The target is a sugar 3,4-ketoisomerase QdtA cupin domain-containing protein from Candidatus Woesebacteria. Its binding site lies mostly on β-strands, and the binder is a 67-residue minibinder.

Target sequence: MAKKQKGVKENHRYLIGQVKSVGAPNFIMNPVELYEYLPQGKEFSIKRVYWIADVKGEKKSGQHVHTDEDEIFIVMRGSCNIILDDTGKKRSIPLKQNDIVWVPRLVWHGYEKMSTDCIVLALTNINYDPERKGYIIDYAEFKKIVAQK

Starting binder sequence: MKNELTVKRFLELLDEVRKVLKEKQNGKPPTVERQIKVLVKIVQLYESGEVDNDKMTPREIVLLALQ

Predicted structure:
């Protein structure tokens, strides 16, 4: 018997709009529900807040991964897709206003298909590092890290 | 931590920011830009040590940020 695939949480290190009930795919999670899924004992202390918008009309943001930083993204207005990759295989997941995404370290991410009015609020647990340590923009480098574990 | 800005507290504050601003605008929902401006101020208040989670409600924190 093959494993269930659709409607079942995969072993991903990120969270997008999941609820407690089994078999509830394609739901929109509000901010309160996201908190219920955060790992116990790994509470996320917010040190920095910033926001992402499509300033240049390219409808996307740069893709990257952090080795030392966890982030939460909230779609404050408009819509977009979040690119997520924790295994070496990218996924593109549609998001709309009030959707929330927890993206821990070592998860490759970025935005595409951003609406003109899209604003994504970002919450991080590390203050800005001007030396950009742990900030990787080379997807091949990310894939090496994920393969080694 | 008593002065820590946790995700849970932040989400409570976001909800309260929306409520307080809507009240001040006679029921009109606040713009995202105004919400963000207040949230940035709230983060600054936590950084400066002006917030005490044990003594202040989310509403009191939002009202302080609006001063």
């Amino acid at each position: 018997m093959a494993k269930k695939q659709k409607g079942v949480k995969e072993n991903h290190r990120y969270l997008i709009g999941q609820v407690k009930s089994v078999g509830a795919p394609n739901f929109i999670m509000n901010p309160v529900e996201l908190y219920e899924y955060l790992p116990q004992g790994k509470e996320f202390s917010i040190k920095r807040v910033y926001w992402i918008a499509d300033v240049k009309g390219e409808k996307k943001s740069g893709q990257h991964v952090h080795t030392d930083e966890d982030e939460i993204f909230i779609v404050m207005r408009g819509s977009c897709n979040i690119i997520l990759d924790d295994t070496g295989k990218k996924r593109s997941i549609p998001l709309k206003q009030n959707d929330i995404v927890w993206v821990p370290r070592l998860v490759w991410h970025g935005y595409e298909k951003m609406s003109t009015d899209c604003i994504v609020l970002a919450l991080t647990n590390i203050n800005y590092d001007p030396e950009r340590k742990g900030y990787i923009i080379d997807y091949a480098e990310f894939k090496k890290i994920v393969a080694q574990k | 931590m008593k002065n820590e800005l946790t995700v849970k507290r932040f989400l409570e504050l976001l909800d309260e920011v929306r409520k307080v601003l809507k009240e001040k605008q006679n029921g009109k929902p606040p713009t995202v830009e105004r919400q963000i401006k207040v949230l940035v101020k709230i983060v600054q208040l936590y950084e400066s040590g002006e917030v005490d989670n044990d003594k202040m409600t989310p509403r009191e924190i939002v009202l302080l940020a609006l001063q």

The site combines nonpolar strand residues, including V49, W51, M76 and L121, with positively charged K47 and R77 and a loop carrying F44 to I46. The binder meets it with an N-terminal loop and two helices. All structures and binding effects here are computed, not measured.

## Design 1: Q44->N, E47->V

In binder helix 2, Q44 has no steady target contact and E47 grazes target K47. Predicted affinity rises relative to the start, and both mutations are kept. V47 rests against target K47 while N44 stays unengaged, so packing along the lysine's hydrocarbon stem may explain the gain, though neither mutation is tested alone.

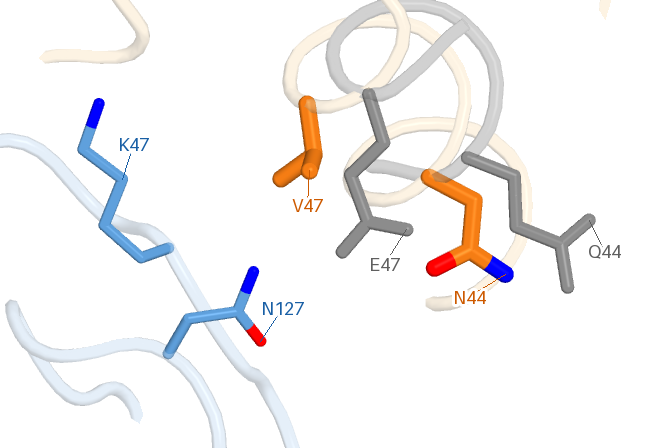
E47->V and Q44->N with target K47 and N127; old side chains are gray, new ones orange and target residues blue. The close-ups each come from a single predicted structure, whose polar contacts are dashed; the discussion ignores those that don't recur across predictions.

## Design 2: T6->S, L11->F, K37->L

The binder's loop residue T6 brushes target F44 and I46, L11 in helix 1 touches target V19 and P31, and K37 in helix 2 has no steady partner. The predicted effect is favorable, and all three carry forward. S6 behaves as before, F11 packs against target V19, I74 and I100, and L37 grazes target W51, while binder V7 leaves target I72. The larger ring plausibly helps by reaching nonpolar strand residues.

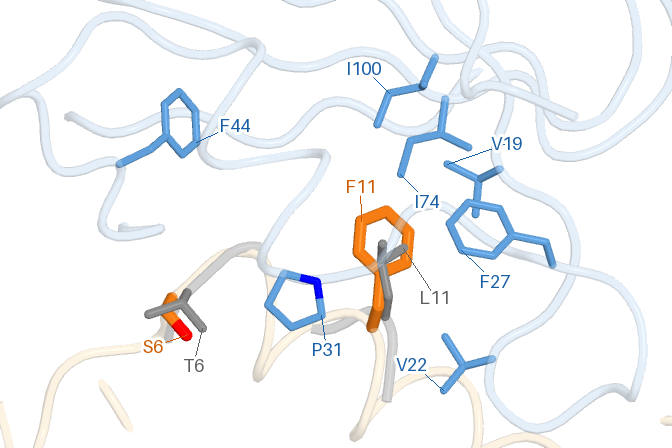
L11->F and T6->S with target V19, P31, F44, I74 and I100.

## Design 3: L14->M, D15->V, I36->L

In helix 1, L14 skims target M76, and D15 target S21 and V22. I36 in helix 2 sits against target W51 and L121. The change is computed to be about neutral and is not kept. L36 preserves its contacts, and M14 takes over target M76 from binder V32, perhaps an even trade.

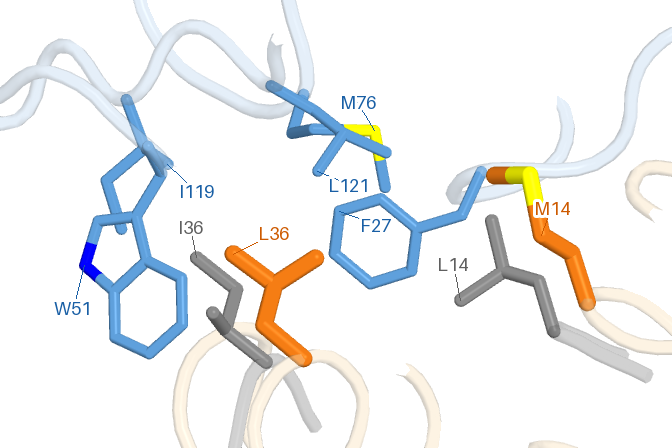
I36->L and L14->M with target W51, M76 and L121.

## Design 4: F11->D, E33->A

Binder F11 lies against target V19, I74 and I100, while E33 in helix 2 forms a salt bridge with target R77 and touches I119. Predicted affinity falls far below the best design so far. No reliable pose emerges, but putting a charge in a nonpolar patch and deleting a salt bridge could both be costly.

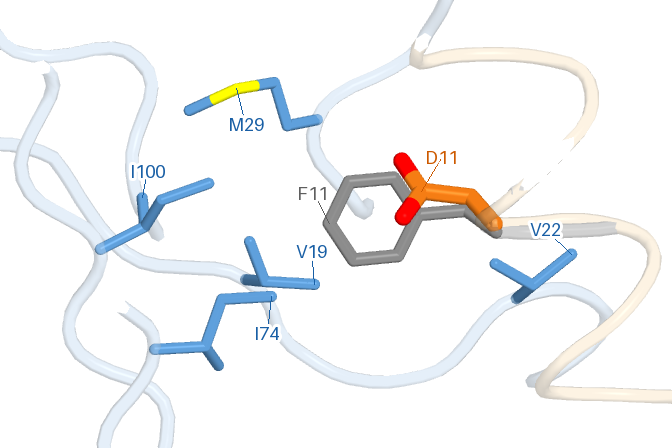
F11->D, overlaid on the earlier pose, with target V19, I74 and I100.

## Design 5: E12->Q, L45->D

Neither E12 in helix 1 nor L45 in helix 2 steadily touches the target. The modelled effect is essentially null, and the pair is dropped. The replacements also stay off the interface, which probably explains the tolerance.

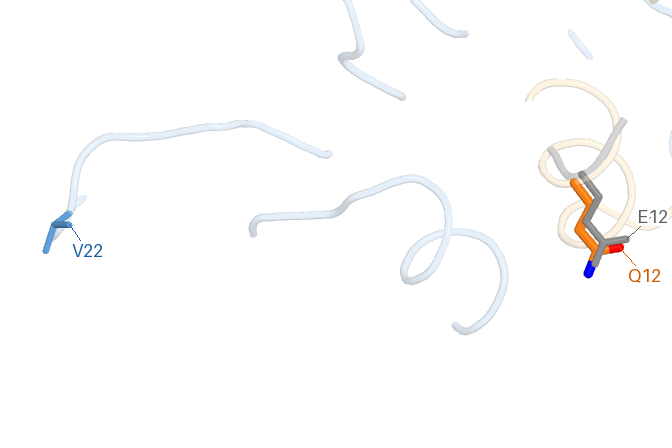
E12->Q with target V22.

## Design 6: V32->T, E33->K, I36->F

Along helix 2, V32 contacts target M76, R77 and I119, E33 pairs with R77, and I36 meets target W51 and L121. The change badly hurts predicted binding. F36 adds target M76 and I119, but T32 only grazes I119 and K33 loses the salt bridge. Lost packing and a positive charge near target R77 likely outweigh anything the ring adds.

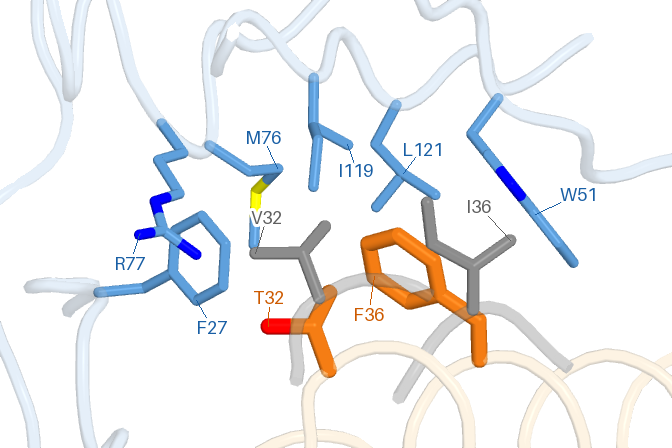
I36->F and V32->T with target W51, M76, R77, I119 and L121.

## Design 7: L14->M, V40->E

Binder L14 lightly touches target M76, as V40 in helix 2 does target V49. Predicted affinity stays about level, so neither mutation is kept. Both new side chains pack more fully against those partners, yet closer contact brings no evident gain.

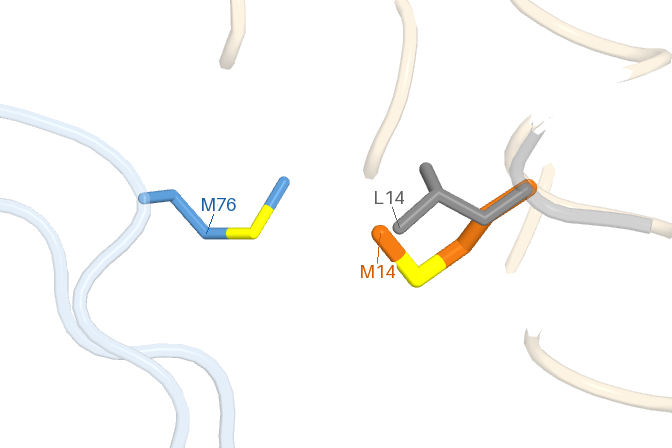
L14->M with target M76.

## Design 8: R34->E, V40->E

R34 in helix 2 has no lasting target contact, and V40 just reaches target V49. The computed effect is negligible, and the best design so far stands. E34 stays unengaged, while E40 lies against target V49 and W51, perhaps using its stem and leaving its charge in water.

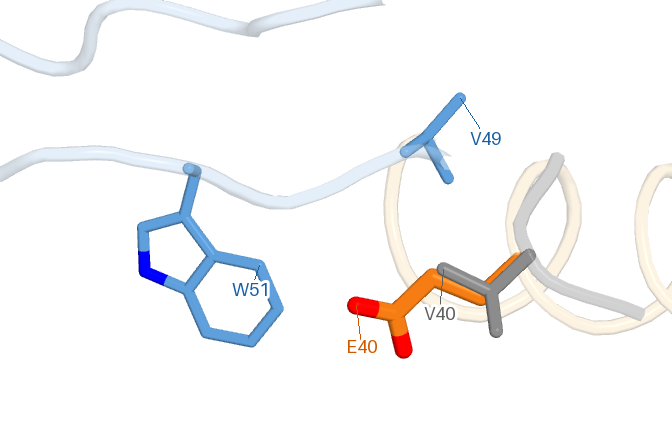
V40->E with target V49 and W51.

## Design 9: E4->L, L5->T

In the binder's loop, E4 hydrogen-bonds to target S45 and forms a salt bridge with target K47. L5 holds target I46 through packing and a backbone hydrogen bond. The change severely weakens predicted binding. The pose shifts: L4 meets target I46, T5 only brushes target F44, and binder V7, V43 and V47 lose contacts. The original loop appears to position both helices.

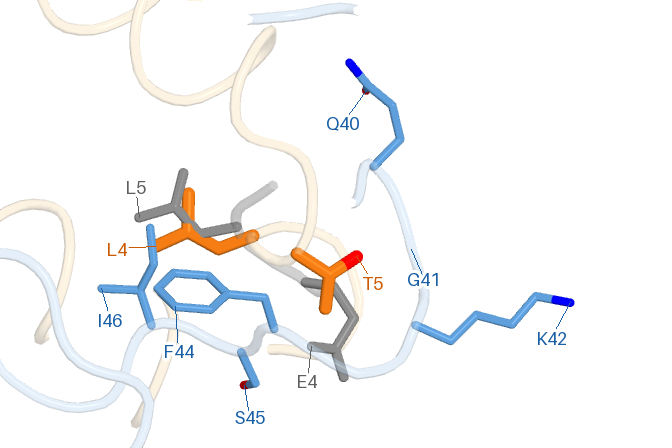
L5->T and E4->L, with the old binder overlaid on the new pose, beside target F44, S45 and I46.

## Design 10: L14->I, E33->D

Binder L14 grazes target M76, and E33 engages target R77 and I119. Predicted affinity falls. I14 skims target F27, while D33 hardly reaches its partners and loses the salt bridge. Aspartate is one carbon shorter than glutamate, suggesting that reach matters as well as charge.

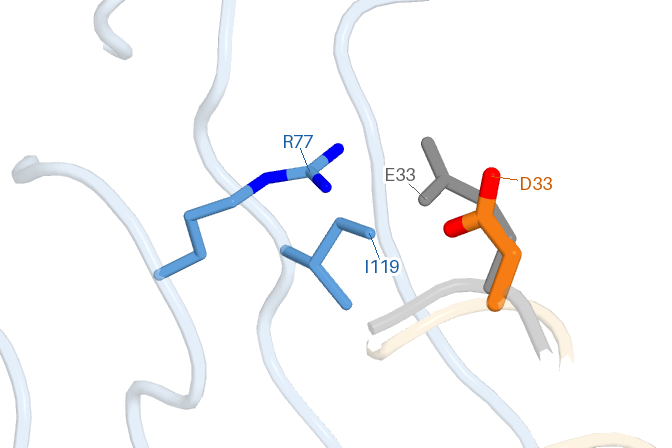
E33->D with target R77 and I119.

## Design 11: S6->T, F11->L, D15->K

Binder S6 brushes target F44 and I46, F11 covers target V19, I74 and I100, and D15 skims target S21 and V22. The predicted effect is unfavorable. T6 keeps its light contacts, K15 has no steady partner, and L11 rests on target P31 instead. This partial reversal of design 2 supports a role for the ring without isolating it.

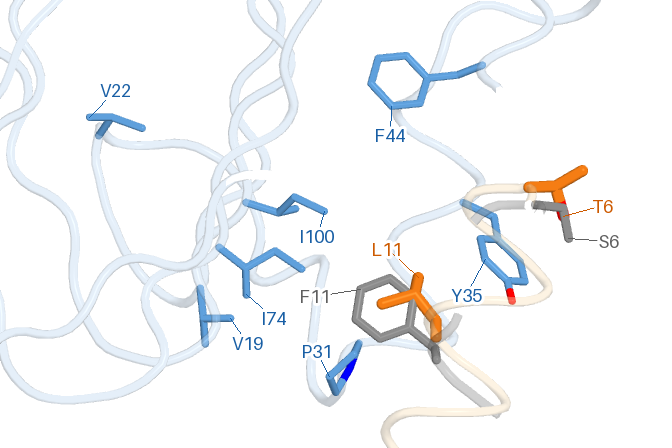
F11->L and S6->T with target V19, P31, F44, I74 and I100.

## Design 12: K8->R, F11->S, V32->E

K8 in helix 1 leans on target P31, F11 occupies its nonpolar patch, and V32 meets target M76, R77 and I119. The change greatly harms modelled binding. E32 gains a salt bridge to target R77 but loses I119, R8 disengages, and S11 merely grazes target N26. A new ion pair apparently cannot replace so much packing.

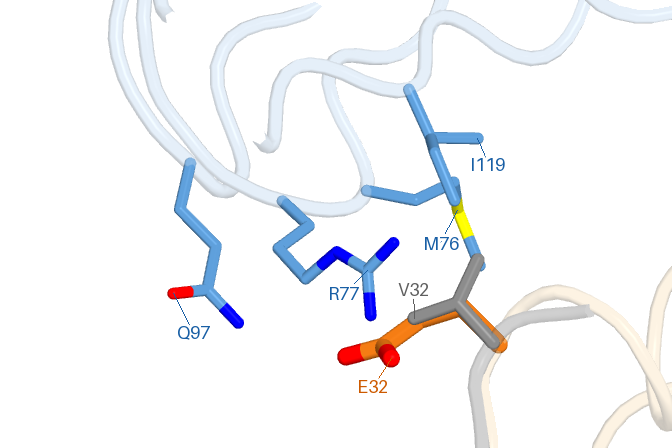
V32->E with target M76, R77 and I119.

## Design 13: E4->Q, E33->Q

Binder E4 and E33 pair with target K47 and R77, respectively. Predicted affinity drops. Q4 only brushes target K42 and S45, and Q33 retains target I119. Glutamine keeps the length but not the charge, so losing one or both salt bridges is the likely cause.

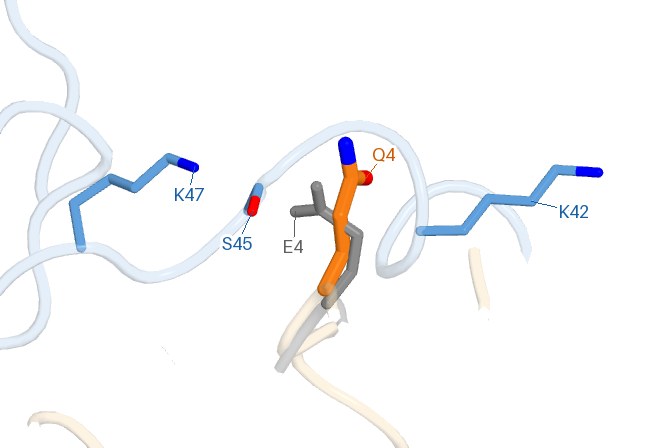
E4->Q with target K42, S45 and K47.

## Design 14: F10->W, R18->F

In helix 1, F10 nestles against target I46, L121 and L123, and R18 grazes target M76. The computed effect is unfavorable. W10 keeps its partners and adds target V49, F18 skims target P25 and N26, and binder V43 leaves target R48. These contacts do not clearly explain the loss.

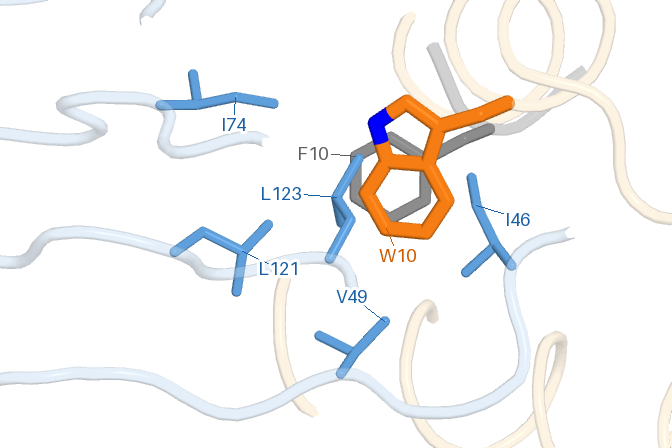
F10->W with target I46, V49, L121 and L123.

## Design 15: F11->Q, V32->A, E33->D

Binder F11 contacts target V19, I74 and I100, while V32 and E33 both engage target R77 and I119. The change sharply reduces predicted binding. The model finds no dependable pose, plausibly because a polar residue and two shorter ones weaken both helices' hold at once.

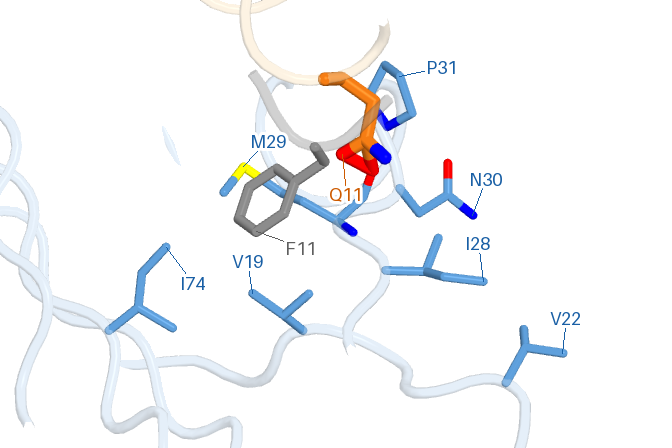
F11->Q with target V19, P31 and I74.

## Design 16: E4->L, F10->L, L37->Y

Binder E4 bonds with target S45 and K47, F10 contacts target I46, L121 and L123, and L37 brushes target W51. Predicted affinity falls steeply. L4 lies against target E43 and S45 without the polar bonds, L10 loses target L121, and Y37 has no steady contact. Weaker loop anchoring and a less filled patch may add up.

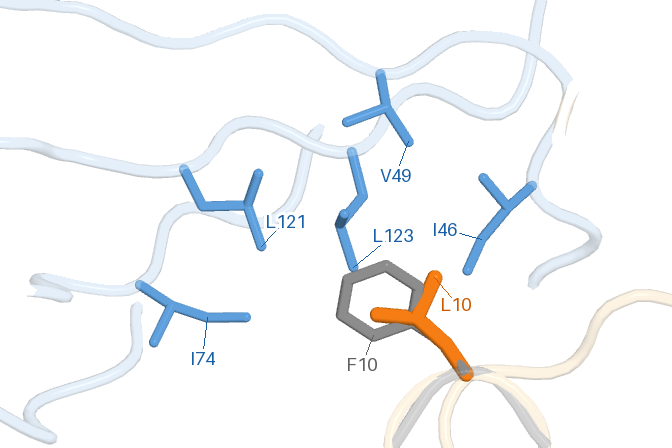
F10->L with target I46, L121 and L123.

## Design 17: D15->N, L37->F, V40->I

All three binder residues touch only lightly: D15 at target S21 and V22, L37 at W51, and V40 at V49. The predicted effect is roughly null, and none is kept. N15 grazes target I28, F37 disengages and I40 packs against target W51, suggesting a tolerant rim.

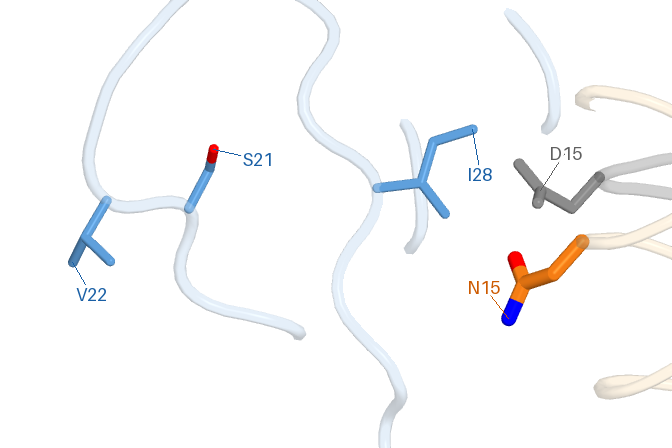
D15->N with target S21, V22 and I28.

## Design 18: E4->Q, I36->L

Binder E4 bonds with target S45 and K47, and I36 rests on target W51 and L121. The change is about neutral for predicted binding and is set aside. L36 keeps both partners, while Q4 only skims target E43 and S45. This salt bridge seems dispensable, which points to E33->Q as the main cost in design 13.

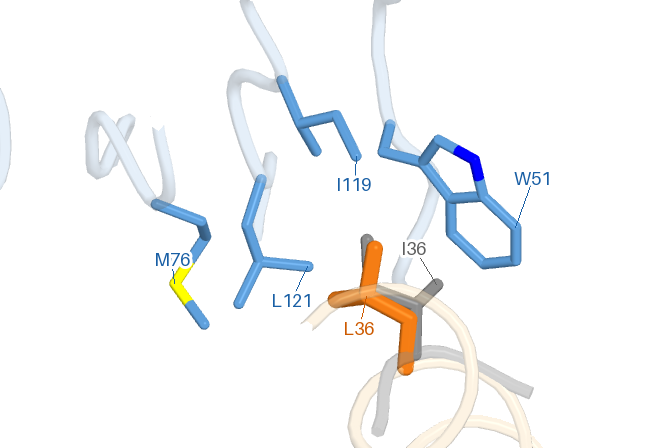
I36->L with target W51 and L121.

## Design 19: E4->I, F10->A, E33->D

Binder E4 and E33 pair with target K47 and R77, and F10 covers target I46, L121 and L123. Predicted affinity plunges. No trustworthy pose results; removing the ring while disturbing both salt bridges probably leaves too little to anchor the binder.

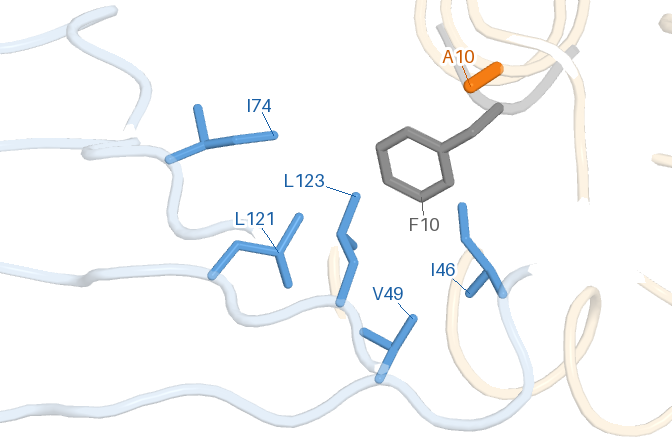
F10->A, overlaid on the earlier pose, with target I46, L121 and L123.

## What the predictions favor

The best design overall is design 2, which carries T6->S, L11->F, K37->L, Q44->N and E47->V. It is predicted to bind better than the start, with a confidently modelled interface.

Final sequence: MKNELSVKRFFELLDEVRKVLKEKQNGKPPTVERQILVLVKIVNLYVSGEVDNDKMTPREIVLLALQ

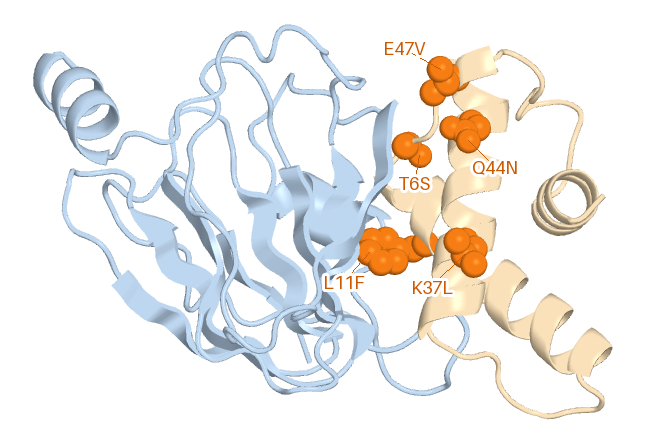
The final complex, with the target pale blue, the binder pale orange and side chains that differ from the start as orange spheres.

Because mutations come in groups, preferences at single positions are inferences. The predictions favor phenylalanine at binder position 10, against target I46, L121 and L123, and at 11, against target V19, I74 and I100. Along helix 2 they favor nonpolar packing from V32, V43, V47 and isoleucine or leucine at 36, plus a glutamate at 33 that reaches target R77. In the loop, they favor L5 against target I46 and a polar glutamate or glutamine at 4.

Binder positions 12, 34, 40 and 45 tolerate the replacements tried. The changes to avoid are those found in designs with weaker predicted binding: a nonpolar residue at 4, a smaller or larger one at 10, a smaller or polar one at 5, 11 or 32, and any loss of length or negative charge at 33.